User: The target is a bacterial Rap1a/Tai family immunity protein: MATSIFRAITKIFLMAITGSAVADGNKLLDQCQTAVQIMDGQNNFNNIEAVKLGQCLGFAAGVKNTLMIMSVPSPVKICWPEEGVSNGQAARILHKYLKDNPQKLHEDETLLAMLSMSEAFACN

The starting nanobody, numbered sequentially, is: QVQLVESGGGLVQAGGTLKLSCAASGSISSFFYMAWYRQAPGKQRELVASILGSGRIDYADSVKGRFTISKDNAENTLYLRMNSLKPEDTAVYYCKAARLSSNRISEYWGQGTQVTVSS

A model of the two together, with the target as the first chain:
Amino acid sequence: MATSIFRAITKIFLMAITGSAVADGNKLLDQCQTAVQIMDGQNNFNNIEAVKLGQCLGFAAGVKNTLMIMSVPSPVKICWPEEGVSNGQAARILHKYLKDNPQKLHEDETLLAMLSMSEAFACN
Amino acid sequence: QVQLVESGGGLVQAGGTLKLSCAASGSISSFFYMAWYRQAPGKQRELVASILGSGRIDYADSVKGRFTISKDNAENTLYLRMNSLKPEDTAVYYCKAARLSSNRISEYWGQGTQVTVSS
Repeated sequence: MATSIFRAITKIFLMAITGSAVADGNKLLDQCQTAVQIMDGQNNFNNIEAVKLGQCLGFAAGVKNTLMIMSVPSPVKICWPEEGVSNGQAARILHKYLKDNPQKLHEDETLLAMLSMSEAFACN
Repeated sequence: QVQLVESGGGLVQAGGTLKLSCAASGSISSFFYMAWYRQAPGKQRELVASILGSGRIDYADSVKGRFTISKDNAENTLYLRMNSLKPEDTAVYYCKAARLSSNRISEYWGQGTQVTVSS
């Protein structure tokens, strides 16, 4: 009786610890399923579906274009803080960089985003 | 298509200076990457210096402090100023440029200019 209850409590505790939220493919699959349906001719979509379209296309373009730029020998070096960088912080860094550098806005957008992070988190 | 034409090579004694130019037939402001490469006889082509975007620069260890890469967007020209030249710098020097357009990378090479450093 007591041993079985202890093992059940231990299993629940371990599952709760291992159930930490992680960024995985499930949300991205849902976003991109919606995006593909719209691109394939779905004419009616709500604001939530429009957001999913933007999220999927933005993510795919960002990854694809970063990999293309990285195909050349590149000196872009970033020293990420150990506490991490939230998406909101990254967006604010990018916005400030673009606003402060209007003379650079003709350059490739993915390169500008990469340089914004490199300048904000410069390596010594 | 963009064409790249190198000039400024030649014969120079060790310790001398040369300035290479790479003239582009179109605007260089659209390239995310411009670079100088070199190839010595019997060796693989190697990166010498690069500019990423609007001025993020990198050099090969063998040329740091001696060579300076720069570009002039108004003249559509990439430069390599080479100081304190050594016989080991003898090579054909090539200009490279890359841009991202139509969801693909496009790379362009010049035909090269010979640099010969005599001891």

Reply: All structures and binding effects here are computed predictions, which only experiments could confirm.

User: The first round combines D58T in the binder's CDR2 with L100F and S102P in CDR3. What happens?

Reply: The predicted effect is negative, so the starting design remains the baseline. Neither version has a reliable placement on the target, so contacts cannot explain the difference.

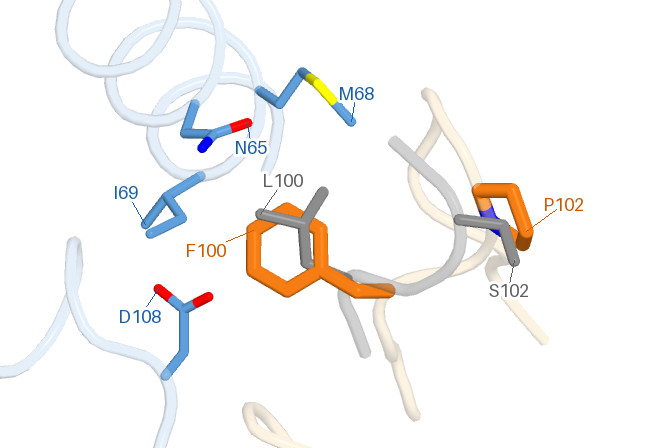
L100F and S102P near target N65, M68, I69 and D108, with old side chains gray, new ones orange and target residues blue. Here and below, any dashes link polar atoms that lie close in one sampled model; only those that persist from model to model count as bonds in the text.

User: What about R56K in CDR2, with L100N and R104Q in CDR3?

Reply: This variant underperforms in silico and is dropped. CDR3 loses a hydrophobic side chain and a positive charge, but with the binding geometry still uncertain, the cause is unclear.

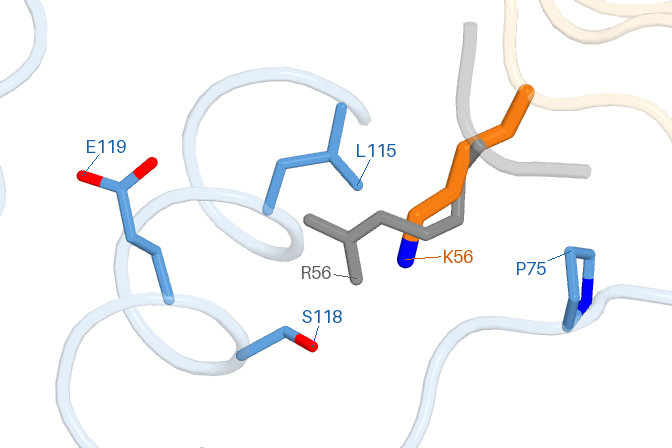
R56K with target P75, L115, S118 and E119.

User: And D58R alone?

Reply: It is predicted to diminish binding, so D58 stays. The substitution reverses a charge in CDR2, but yields no dependable complex to interpret.

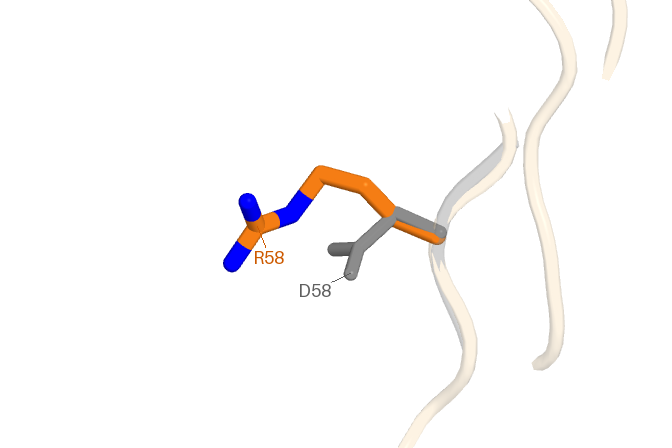
D58R, with the old binder overlaid on the new pose and no target residue near enough to draw.

User: How do L52Y, G55L and R56L fare together in CDR2?

Reply: The modelled interface improves, and this becomes the baseline. The nanobody now has a well-defined placement. Its Y52 hydrogen-bonds to the backbone of target P73 and rests against P75 and L111. Binder L55 nestles among target K104, E107, L111, L112 and L115, while binder L56 meets P75. Larger nonpolar surfaces plausibly suit this patch of leucines and prolines, though no single substitution can take the credit.

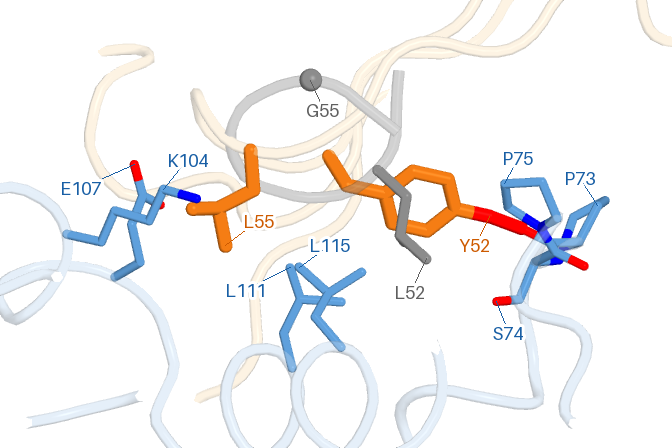
L52Y and G55L with target P73, P75, K104, E107, L111 and L115.

User: What does L100K do in CDR3?

Reply: It is predicted to boost binding and is carried forward. Leucine touches only target M68, whereas lysine lies against M68 and I69 and forms a salt bridge with D108. Binder I105 also gains contact with M68. Lysine seems to do two jobs, covering nonpolar residues with its hydrocarbon stem and pairing with the acid through its charged tip.

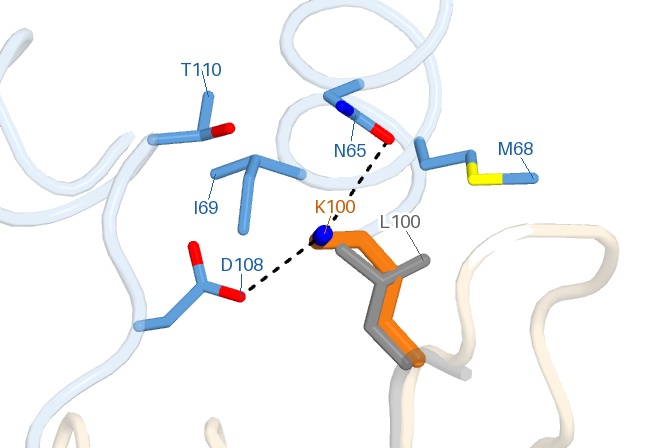
L100K with target M68, I69 and D108.

User: What follows from L55S in CDR2?

Reply: The modelled interface deteriorates, so L55 stays. Serine hydrogen-bonds to target K104 but gives up leucine's packing, including that against L111, L112 and L115. Binder S54 also loses its backbone hydrogen bond to target E107. Binder L56 picks up L115, apparently too little to compensate.

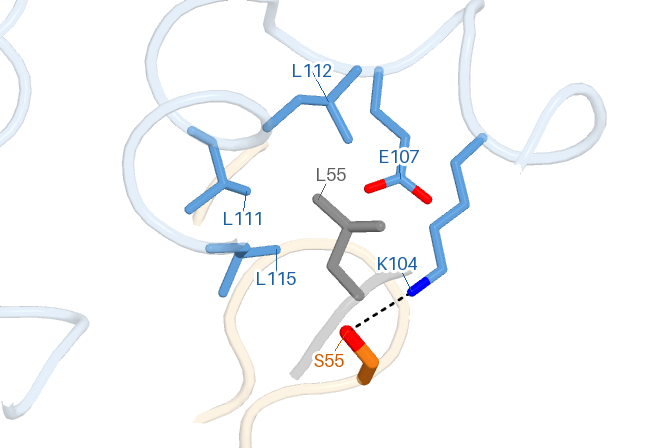
L55S with target K104, E107, L111, L112 and L115.

User: And Y52F, removing that CDR2 tyrosine's hydroxyl?

Reply: The predicted effect is about neutral, and the baseline keeps Y52. Phenylalanine loses the hydrogen bond to target P73, retains P75 and L111, and adds V72 and S74. Binder D58 gains contact with P75, while binder Y33 leaves P73 and the binder's own E107 loses a hydrogen bond to target S71. The ring may matter more than the hydroxyl, or the new packing may offset the losses.

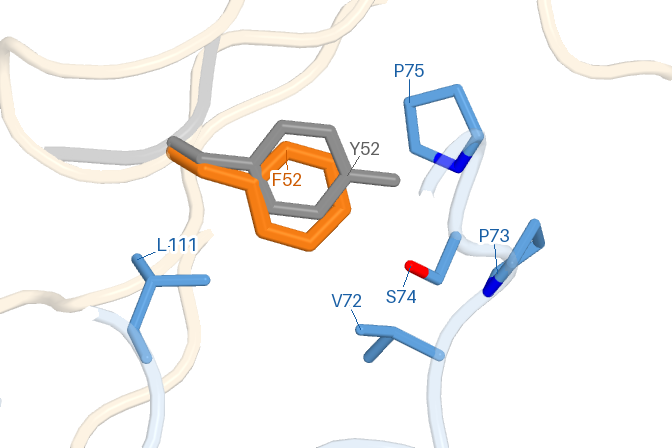
Y52F with target V72, P73, S74, P75 and L111.

User: This round changes all three CDRs: Y33I, S54H and R104W. What is the result?

Reply: It underperforms badly in silico and is discarded. In the baseline, binder Y33 covers target V72 and P73, binder S54 hydrogen-bonds to target E107 through both backbone and side chain, and binder R104 only grazes M68. The variant has no reliable placement. Disturbing the first two sites is a plausible cause, but the substitutions cannot be separated.

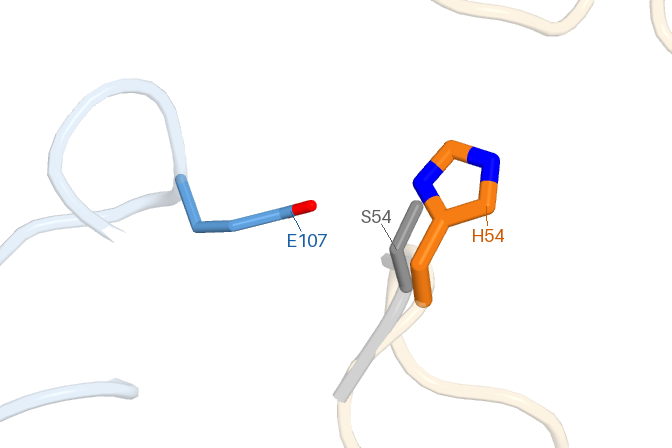
S54H beside target E107.

User: How does G53D in CDR2 compare?

Reply: Its predicted effect is negative, so glycine remains. G53 hardly reaches target E107, whereas aspartate presses against it, bringing two negative charges together. Binder S54 loses its backbone hydrogen bond to that glutamate. Repulsion and crowding probably outweigh a new contact between binder K100 and target N65.

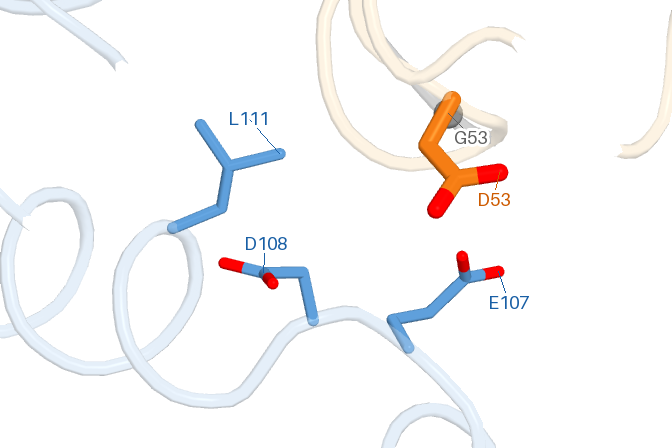
G53D with target E107, D108 and L111.

User: What about L56I and D58H in CDR2, plus I105V in CDR3?

Reply: The combination outperforms the baseline in silico and replaces it. Binder I56 keeps target P75 and adds L115. Where D58 has no consistent contact, H58 leans on P75 and hydrogen-bonds to its backbone. V105 retains target M68. Binder Y52 gains a hydrogen bond to the backbone of target S74, while binder E107 loses its bond to target S71. A closer hold on the proline-containing loop may explain the gain, which belongs to the trio as a whole.

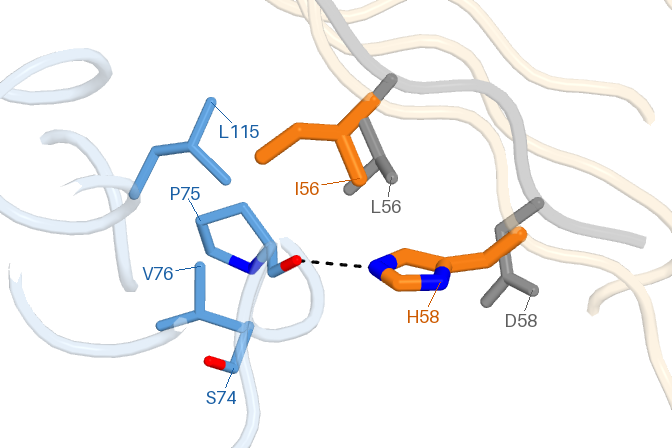
L56I and D58H with target S74, P75, V76 and L115.

User: Next are S54Y and L55N in CDR2, with V105L in CDR3. How do they do?

Reply: They are predicted to diminish binding, and none is kept. Y54 preserves the backbone hydrogen bond to target E107, and L105 still meets target M68. N55, however, merely brushes target K104, abandoning the leucine patch. Binder I56 loses P75, though binder K100 gains a hydrogen bond to target N65. Lost packing at 55 is the likeliest explanation, echoing L55S, but this round does not isolate it.

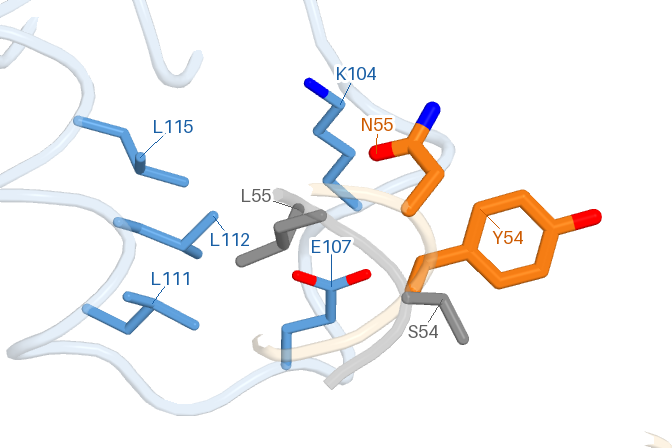
L55N and S54Y with target K104, E107, L111, L112 and L115.

User: And V105Y by itself in CDR3?

Reply: The predicted effect is positive, and Y105 joins the baseline. Valine contacts only target M68, while tyrosine spans M68 and S71. Its broad ring presumably covers more of that helix, outweighing the loss of binder Y52's hydrogen bond to the target S74 backbone.

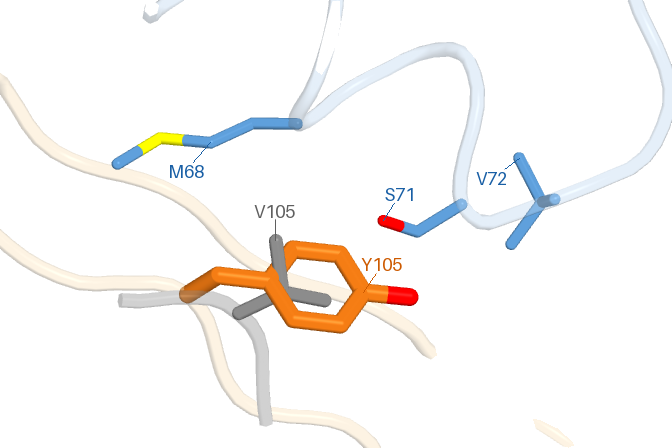
V105Y with target M68, S71 and V72.

User: What happens with Y52R in CDR2 alongside S101N and Y105Q in CDR3?

Reply: The modelled interface deteriorates sharply, so the baseline stands. The nanobody can no longer be placed with confidence. It gives up Y52, which engages target P73, P75 and L111, and Y105, which covers target M68 and S71. Binder S101 has no stable contact to lose. Trading two rings for flexible polar chains may be responsible, though their shares are unknown.

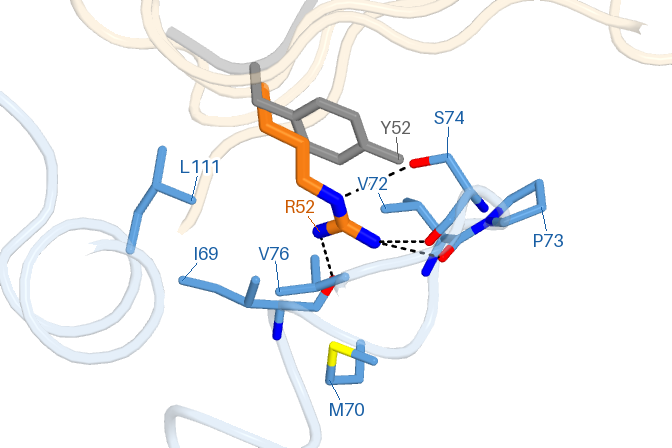
Y52R with target V72, P73, S74 and L111.

User: What does K100F do in CDR3?

Reply: The predicted effect is strongly negative, and K100 is retained. Phenylalanine still touches target M68 and I69 but cannot form the salt bridge with D108, and binder Y105 loses M68. Since lysine also outperforms leucine here, hydrophobic contact alone seems a poor replacement for the charge pair.

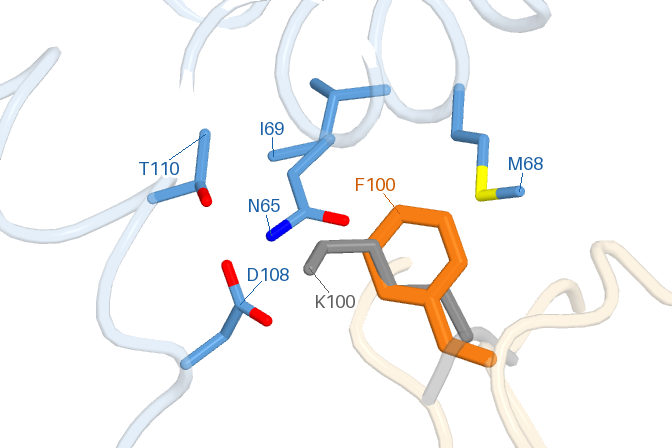
K100F with target M68, I69 and D108.

User: And L55H in CDR2?

Reply: It underperforms in silico, leaving the baseline unchanged. Histidine keeps target K104 but loses E107, L111, L112 and L115. Binder I56 slips off P75, although binder K100 adds packing against target D108. Like serine and asparagine, histidine is probably too polar, or unsuitably shaped, for this patch.

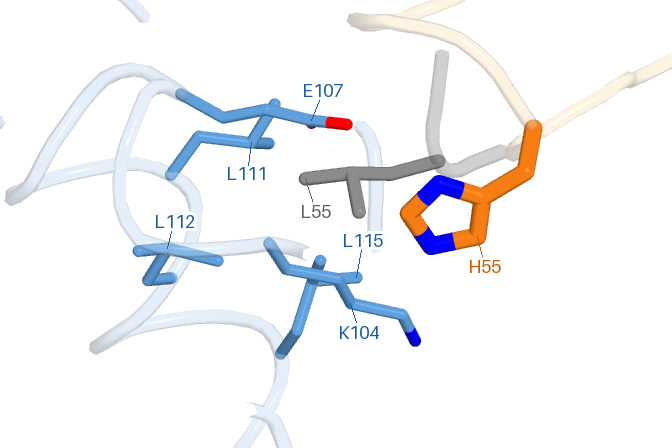
L55H with target K104, E107, L111, L112 and L115.

User: Which design is best overall?

Reply: The one carrying L52Y, G55L, R56I, D58H, L100K and I105Y, which far outperforms the start in silico: QVQLVESGGGLVQAGGTLKLSCAASGSISSFFYMAWYRQAPGKQRELVASIYGSLIIHYADSVKGRFTISKDNAENTLYLRMNSLKPEDTAVYYCKAARKSSNRYSEYWGQGTQVTVSS

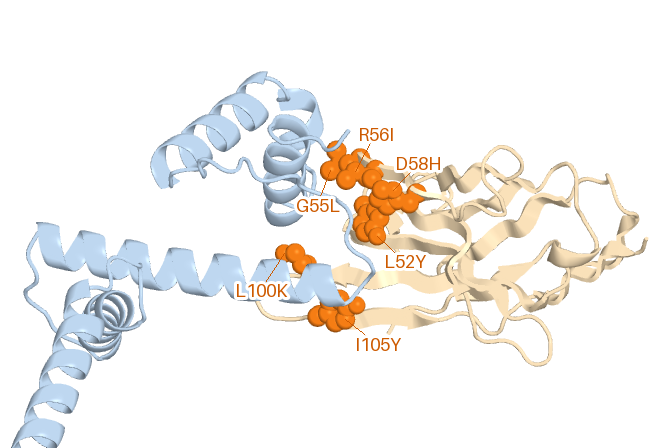
The final complex, with the target pale blue, the binder pale orange and side chains that differ from the start as orange spheres.

User: What does this target want from a binder?

Reply: In CDR2, the predictions favor leucine at 55 against target L111, L112 and L115, and an aromatic ring at 52 beside target P75 and L111. Aliphatic I56 and hydrogen-bonding H58 support the hold on P75, while binder S54 bonds to target E107. In CDR3, they favor a long, positive lysine at 100 to pair with target D108, and tyrosine at 105 over target M68 and S71. Binder F32, Y33 and framework L47 add packing across target I69, V72 and P73, though none is tested alone.

The predictions disfavor polar replacements at binder position 55, an acid at 53 next to target E107, and a purely hydrophobic side chain at 100.